# Designing a minibinder for a DUF1292 domain-containing protein

Target sequence: MQITTASLIVNPCDDEYDDMALLCCHSEDGELFSLTRFPDENEVEITIRDDKTHTVSSLKVTFSAERLLVEIDPADGNELDGHKVFEIHHSTSADELRDVEETLQIILENVGTYVSEIA

Starting binder: QKEKSVEELEEELMEEFEELMEEFEEEMEEVNEAIDEVIEKAEGDDEDAKEEIEKLIYKKESIQAEFLLKVQALFRRFIKKVKEARERQ

Predicted starting complex, target first:
């Protein structure tokens, strides 16, 4: 599954009134993709198209200045329209990349593998 | 321990939802005010103003998408906790 977005939107879980970590994006044609993590849980919630949601207990996320790649087990892909790879092409500004990286580390803590390609 | 009743879970959901609504309304007010300021200061065919408005509109859409996704996540967590509470009975 491929999505093109102008910017990745992140909300780290460091606010005392917000115990949810979120990464999401939308395309100009209305496609949605998100990763949601409640830190007291051992699962990551993936949402596509705003109506298909599945929780995974393992995933790999690769992040670069131009791309976010999310890989899940094939069995989990059955609940997400058969997709096991999500490729997000993004134009997130360079001064926001660190915030995205920090949020991803919170989302994936003890659940997934994070690979940074930010030089 | 997890001894919360369904009623207690409903109260927590409403509090969390109200907090999200307040944050959403505040962010939307701020972006709408920023748009109004750009429009007020624009003079004729101002390309910098047009570009700034386009960025603010995209930010507005992002605030809306973020709110939608957060609300959905809260309700899904609530449904899960209610199921767990009923299974304890």
């Amino acid at each position: 599954m491929q999505i093109t977005t102008a910017s990745l939107i992140v909300n780290p879980c460091d606010d005392e009134y917000d115990d949810m970590a979120l990464l999401c994006c939308h395309s100009e044609d209305g496609e949605l993709f998100s990763l949601t993590r409640f830190p007291d849980e051992n699962e990551v919630e993936i949402t596509i198209r705003d109506d298909k949601t599945h929780t995974v207990s393992s995933l790999k996320v690769t992040f670069s200045a131009e791309r976010l790649l999310v890989e899940i087990d094939p069995a989990d892909g059955n609940e997400l329209d058969g997709h096991k790879v999500f490729e997000i092409h993004h134009s997130t500004s360079a001064d926001e990349l660190r915030d995205v990286e920090e949020t991803l580390q919170i989302i994936l803590e003890n659940v997934g593998t994070y690979v940074s390609e930010i030089a | 321990q997890k001894e919360k009743s369904v009623e207690e879970l409903e109260e927590e959901l409403m509090e969390e939802f109200e907090e999200l609504m307040e944050e959403f309304e505040e962010e939307m007010e701020e972006v709408n005010e920023a748009i109004d300021e750009v429009i007020e200061k624009a003079e004729g065919d101002d390309e910098d103003a047009k570009e700034e408005i386009e960025k603010l509109i995209y930010k507005k859409e992002s605030i809306q998408a973020e709110f939608l996704l957060k609300v959905q996540a809260l309700f899904r967590r609530f449904i899960k906790k209610v199921k767990e509470a009923r299974e304890r009975q």

All structures and binding effects here are computed, not measured, and may be mistaken.

## The binder's second helix

Q: How is binding affected by mutating the binder's tyrosine 58 to phenylalanine, leucine 68 to phenylalanine and leucine 69 to valine?

A: Positively, the prediction says, and this becomes the running best. Phe58 gives up hydrogen bonds to target Thr5 and Ala6 but still rests against Ala6 and His26. Phe68 reaches target Leu32 and Asp51, which leucine did not. Val69 trades target Cys24 and Thr47 for Leu22 and Leu32. Better nonpolar packing may explain the gain, though no single mutation can claim it.

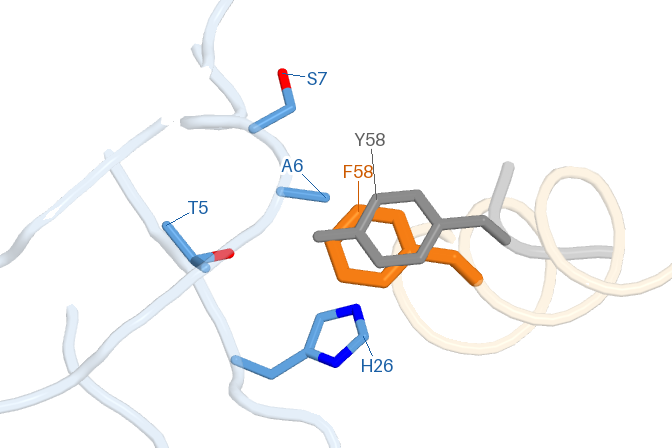
Tyrosine 58 to phenylalanine near target Thr5, Ala6 and His26, with the old side chain gray, the new orange and target residues blue. Dashes in these pictures mark polar contacts in a single prediction; the text goes by what most predictions agree on, which may be fewer bonds.

Q: How would you rate serine 62 to histidine, phenylalanine 68 to leucine and alanine 73 to valine?

A: Very harmful, most likely. The variant cannot be placed reliably. In the running best, Ser62 hydrogen-bonds to target His26 and Ala73 nestles against target Met20, Thr36 and Phe38. Larger residues may crowd these spots.

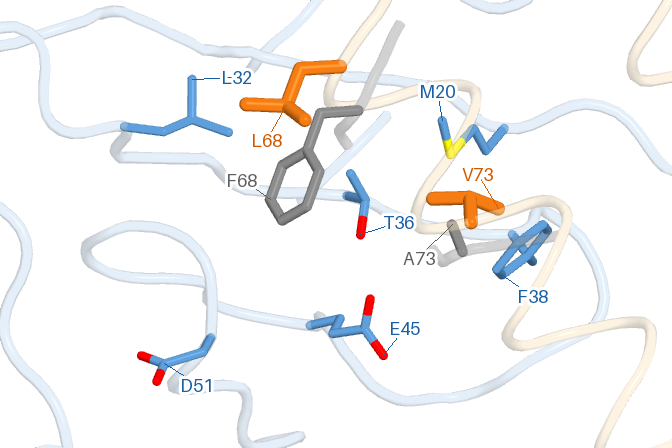
Alanine 73 to valine and phenylalanine 68 to leucine near target Leu32, Thr36 and Phe38.

Q: Should I prioritize phenylalanine 58 to alanine, lysine 70 to leucine and arginine 77 to histidine?

A: No, predicted binding falls sharply. Ala58 loses hold of the target, and Leu70 keeps target Met20 and Leu22 but not Asn11. His77 hydrogen-bonds to target Glu41 but lacks arginine's salt bridges to Asp19 and Asp40, as might be expected of a shorter, mostly neutral side chain.

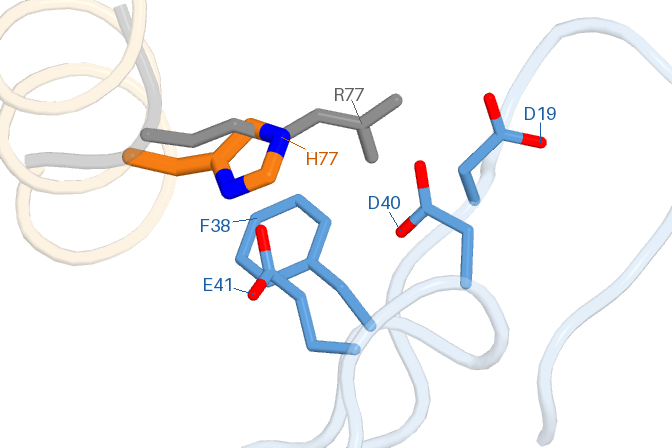
Arginine 77 to histidine near target Asp19, Phe38, Asp40 and Glu41.

Q: Would you expect serine 62 to glutamate and arginine 77 to glutamate to destabilise the complex?

A: Yes, severely, according to the prediction. The binder sits differently, and neither glutamate makes a lasting contact. The target's acidic residues probably repel a negative charge where arginine used to be.

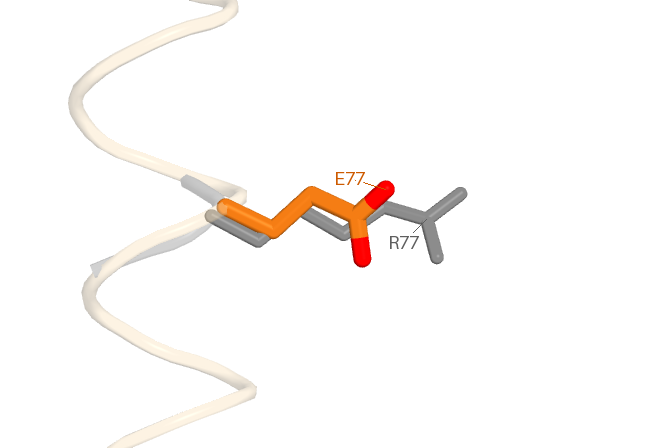
Arginine 77 to glutamate, with the earlier binder overlaid on the new pose and no target residue near enough to draw.

## The target's strands and their edges

Q: What do phenylalanine 58 to tryptophan and lysine 70 to leucine do to binding?

A: They are predicted to weaken it. Trp58 touches the same target residues, Ala6 and His26, so its larger ring finds no new partner. Leu70 again misses target Asn11. Elsewhere, binder Phe68 slips from target Asp51 to Asp50, and binder Arg77 loses its bridge to target Asp19.

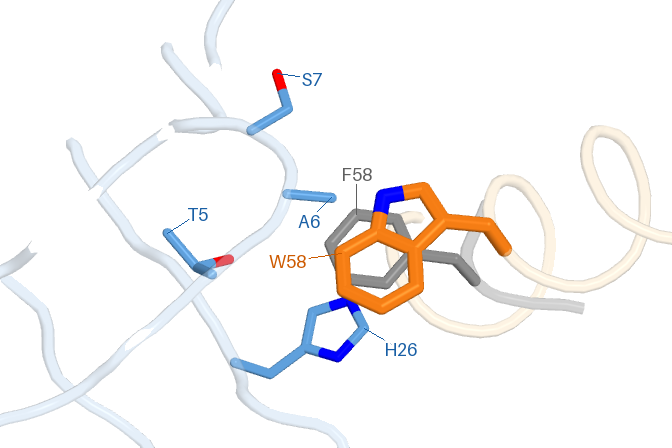
Phenylalanine 58 to tryptophan near target Ala6 and His26.

Q: How do serine 62 to valine, phenylalanine 68 to arginine and alanine 73 to tyrosine rate?

A: Probably very damaging, with no trustworthy placement of the binder. As in round 2, two small residues grow and the ring against target Leu32 disappears, so crowding and lost packing are both plausible.

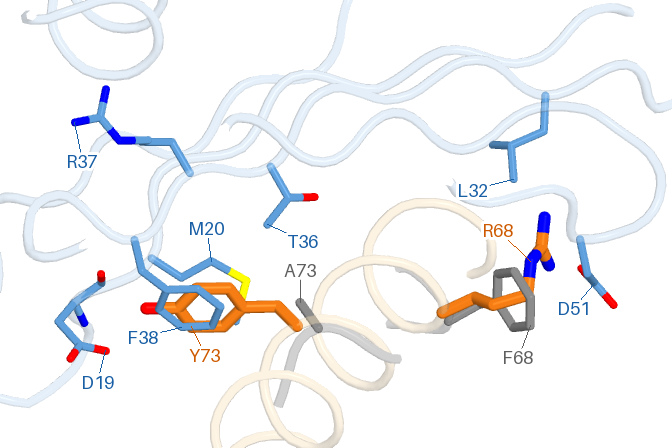
Alanine 73 to tyrosine and phenylalanine 68 to arginine, overlaid on the earlier pose near target Leu32, Thr36 and Phe38.

Q: Do valine 69 to serine and leucine 74 to alanine deserve priority?

A: No, computed binding drops. Ser69 hydrogen-bonds to target Ser34 but gives up packing against Leu22 and Leu32, which seems a poor exchange on a greasy patch. Binder position 74 only grazes the target either way.

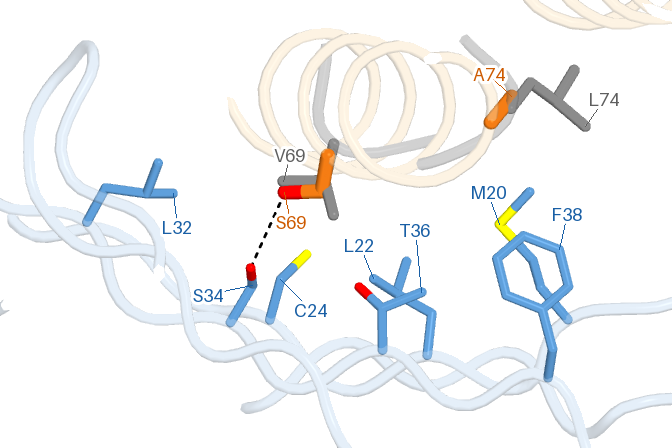
Valine 69 to serine and leucine 74 to alanine near target Leu22, Leu32, Ser34 and Phe38.

Q: Would phenylalanine 58 to methionine and glutamate 61 to histidine destabilise the complex?

A: Yes, that is the prediction. Both old residues lean on target His26, and neither replacement stays in touch with the target. Binder Ser62 also loses its hydrogen bonds to His26. A flexible methionine may be a poor substitute for a flat ring.

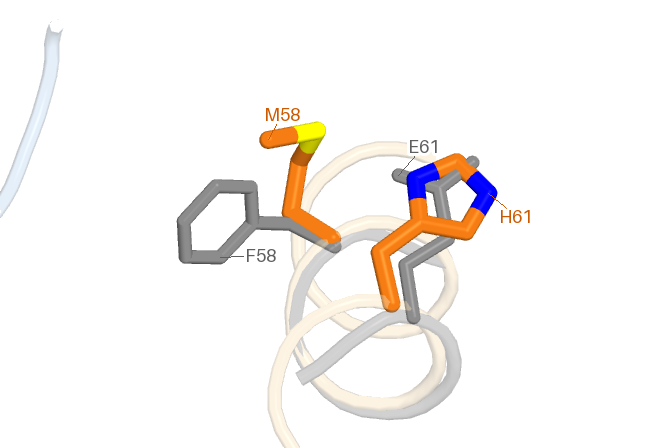
Phenylalanine 58 to methionine and glutamate 61 to histidine, with the earlier binder overlaid on the new pose and no target residue near enough to draw.

Q: How does binding respond to valine 69 to leucine and arginine 77 to lysine?

A: Negatively, in the model. Leu69 adds target Cys24 and Thr47, but neighbouring binder Phe68 comes away from target Leu32 and Asp51. Lys77 stays on target Phe38 without arginine's salt bridges, suggesting that positive charge alone is not enough.

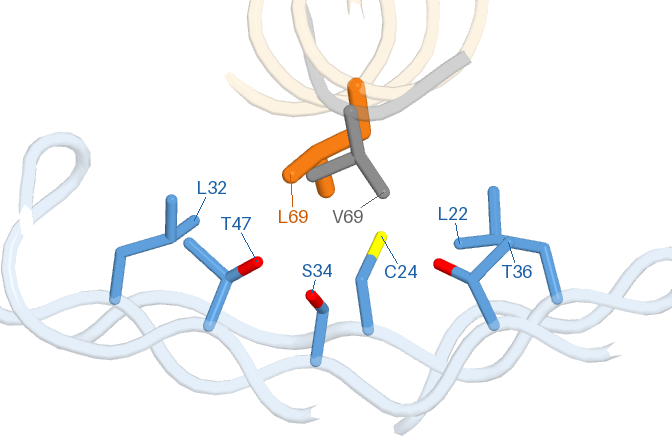
Valine 69 to leucine near target Leu22, Cys24, Leu32 and Thr47.

Q: How would you judge phenylalanine 58 to isoleucine and phenylalanine 68 to leucine?

A: Harmful, most likely. Neither replacement keeps a stable contact, and binder Ser62 again lets go of target His26. Both residues remain hydrophobic, so the rings' shape and reach probably matter.

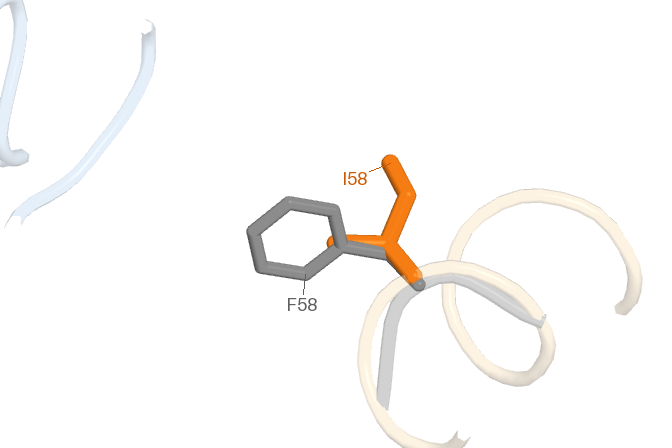
Phenylalanine 58 to isoleucine, with the earlier binder overlaid on the new pose and no target residue near enough to draw.

Q: Should I prioritize glutamate 61 to glycine and lysine 70 to isoleucine?

A: Yes, predicted binding rises greatly, making this the running best. Gly61 only brushes target His26. Ile70 keeps target Met20 and Leu22 and exchanges Asn11 for Tyr17, which binder Glu16 now also touches. A nonpolar side chain may suit this cluster, but leucine here appeared only in losing combinations, and glycine's share is unknown.

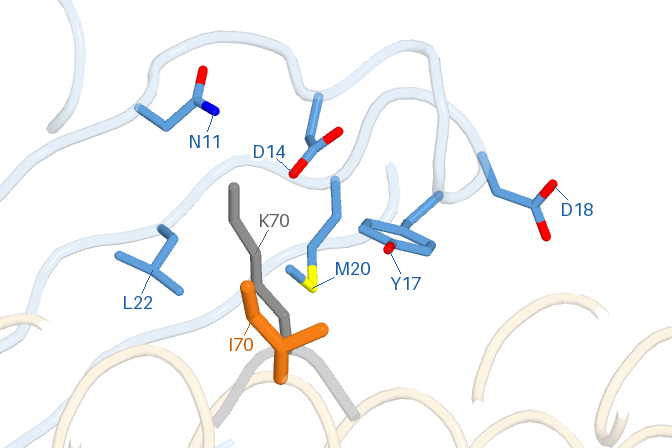
Lysine 70 to isoleucine near target Asn11, Tyr17, Met20 and Leu22.

## The target's acidic patches and Tyr17 loop

Q: Would you expect leucine 74 to alanine and arginine 76 to threonine to destabilise the complex?

A: No, stability likely stays about the same, and the running best stands. Ala74 loses target Tyr17. Thr76 replaces salt bridges to target Glu41 and Glu45 with a hydrogen bond to Glu45. A new bridge from binder Lys80 to target Glu43 may compensate.

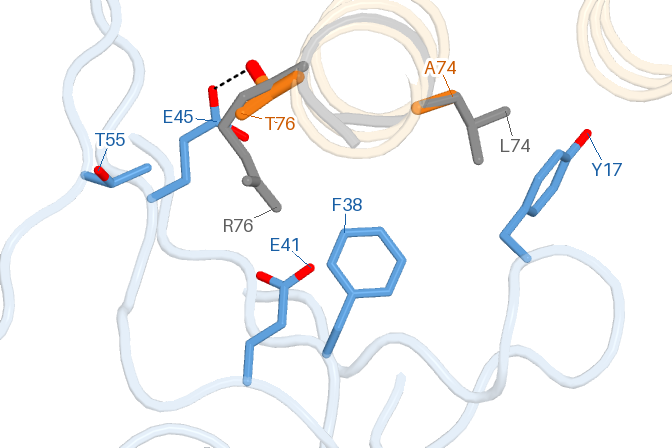
Arginine 76 to threonine and leucine 74 to alanine near target Tyr17, Glu41 and Glu45.

Q: How is binding affected by glutamate 19 to tryptophan and serine 62 to phenylalanine?

A: For the worse, as modelled. Trp19, on the first helix, replaces a like-charge approach to target Glu16 with packing on Glu16 and Tyr17. Phe62 touches target Ile9 and His26 but loses serine's hydrogen bonds. That is the likelier cost, since every variant replacing Ser62 so far fares worse.

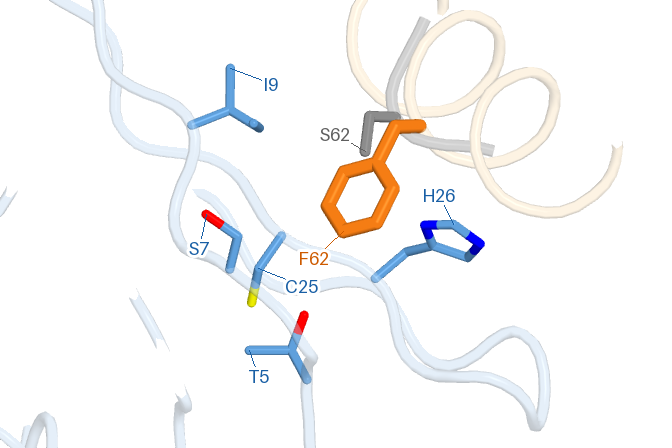
Serine 62 to phenylalanine near target Ile9 and His26.

Q: How would you rate leucine 13 to phenylalanine and alanine 73 to serine?

A: Neutral, most likely, so neither is kept. Binder position 13 makes no regular contact before or after. Ser73 stays against target Thr36 and Phe38 and adds hydrogen bonds to Thr36 and Glu45. It is apparently small enough to fit, though the bonds bring no evident gain.

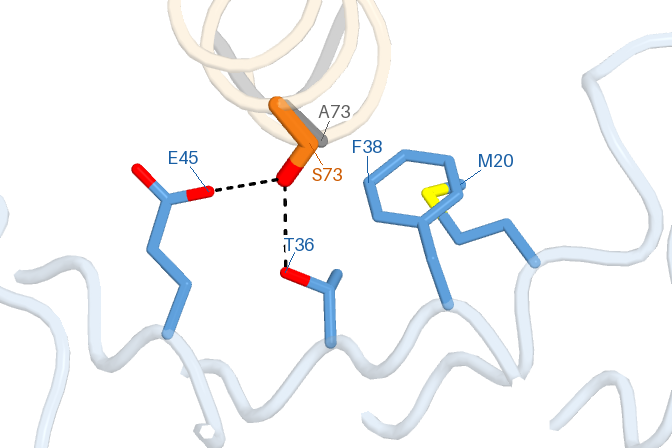
Alanine 73 to serine near target Thr36, Phe38 and Glu45.

Q: Are glutamate 19 to histidine and leucine 20 to alanine worth prioritizing?

A: Yes, computed binding rises, and both join the running best. His19 rests on target Glu16 and Tyr17, removing a negative charge beside an acidic loop. Ala20 gives up packing on target Tyr17 but keeps the backbone hydrogen bond to it. Reduced repulsion may help, though round 13 also removes that charge and loses overall.

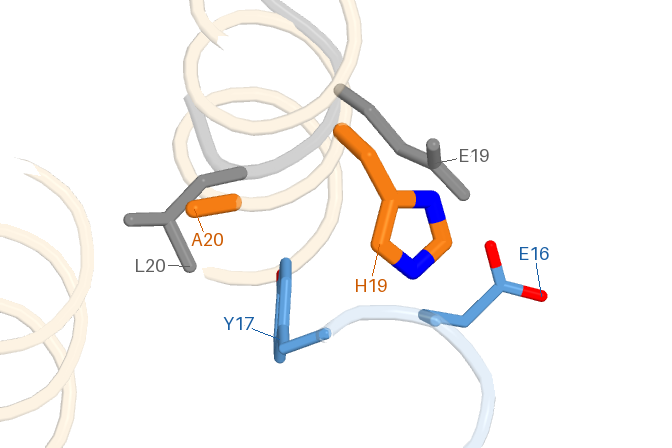
Glutamate 19 to histidine and leucine 20 to alanine near target Glu16 and Tyr17.

Q: Would glutamate 16 to tyrosine and glycine 61 to arginine destabilise the complex?

A: Yes, they likely would. Tyr16 packs along target Glu16, Tyr17 and Asp18, hydrogen-bonding to Asp18, while Arg61 meets target His26. These gains don't explain the decline. Losses elsewhere might, including binder Arg76's bridge to target Glu41 and binder Gln72's contact with target Thr53.

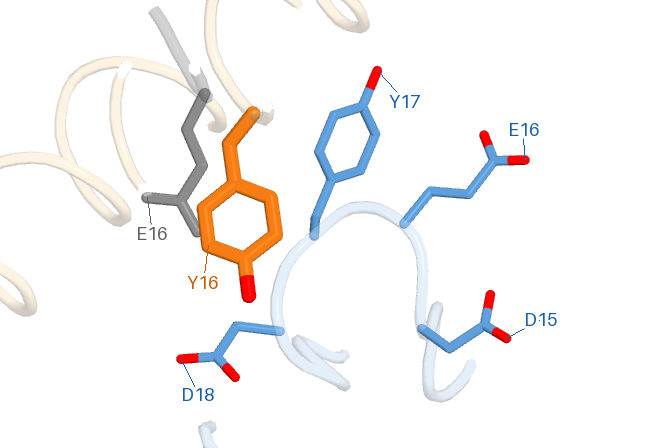
Glutamate 16 to tyrosine near target Glu16, Tyr17 and Asp18.

Q: What happens to binding with glutamate 12 to alanine and glutamate 16 to methionine?

A: Very little, by prediction, so the running best is unchanged. Both remove negative charge near target Asp18, and Met16 packs on target Tyr17 and Asp18. Binder Lys81 switches its bridge from target Asp18 to Asp40. Relieving repulsion evidently need not pay.

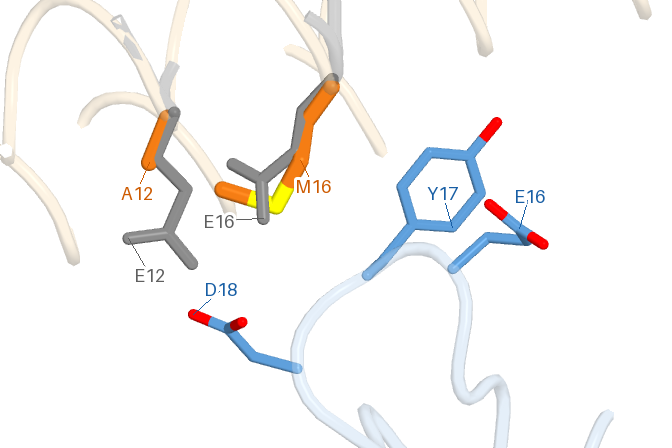
Glutamate 16 to methionine and glutamate 12 to alanine near target Tyr17 and Asp18.

## The whole interface

The overall best comes from round 15 and carries the mutations of rounds 1, 11 and 15. It is predicted to bind far better than the start, with a confidently modelled interface.

Final binder: QKEKSVEELEEELMEEFEHAMEEFEEEMEEVNEAIDEVIEKAEGDDEDAKEEIEKLIFKKGSIQAEFFVIVQALFRRFIKKVKEARERQ

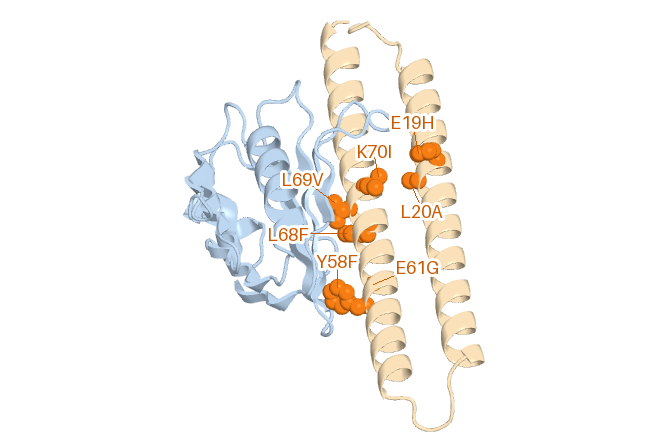
The final complex, with the target pale blue, the binder pale orange and side chains that differ from the start as orange spheres.

Because mutations come in groups, individual preferences are inferences. The predictions favor a second helix that lays nonpolar side chains across the target's strands: Phe58 against target Ala6 and His26, Phe68 against target Leu32, and a compact Val69 beside it. They favor small residues where the fit seems close, with Ser62 hydrogen-bonding to target His26, glycine at binder position 61, and alanine or serine at 73 against target Thr36 and Phe38.

At the target's loops, they favor Ile70, His19 and Ala20 around target Tyr17, and Arg77 bridging to target Asp18, Asp40 and Glu41. Binder positions 12, 13, 74 and 76 appear more tolerant.

The predictions argue against losing either phenylalanine ring, putting bulk at binder positions 61, 62 or 73, making 69 polar, or replacing Arg77, whether with an acid, histidine or even lysine.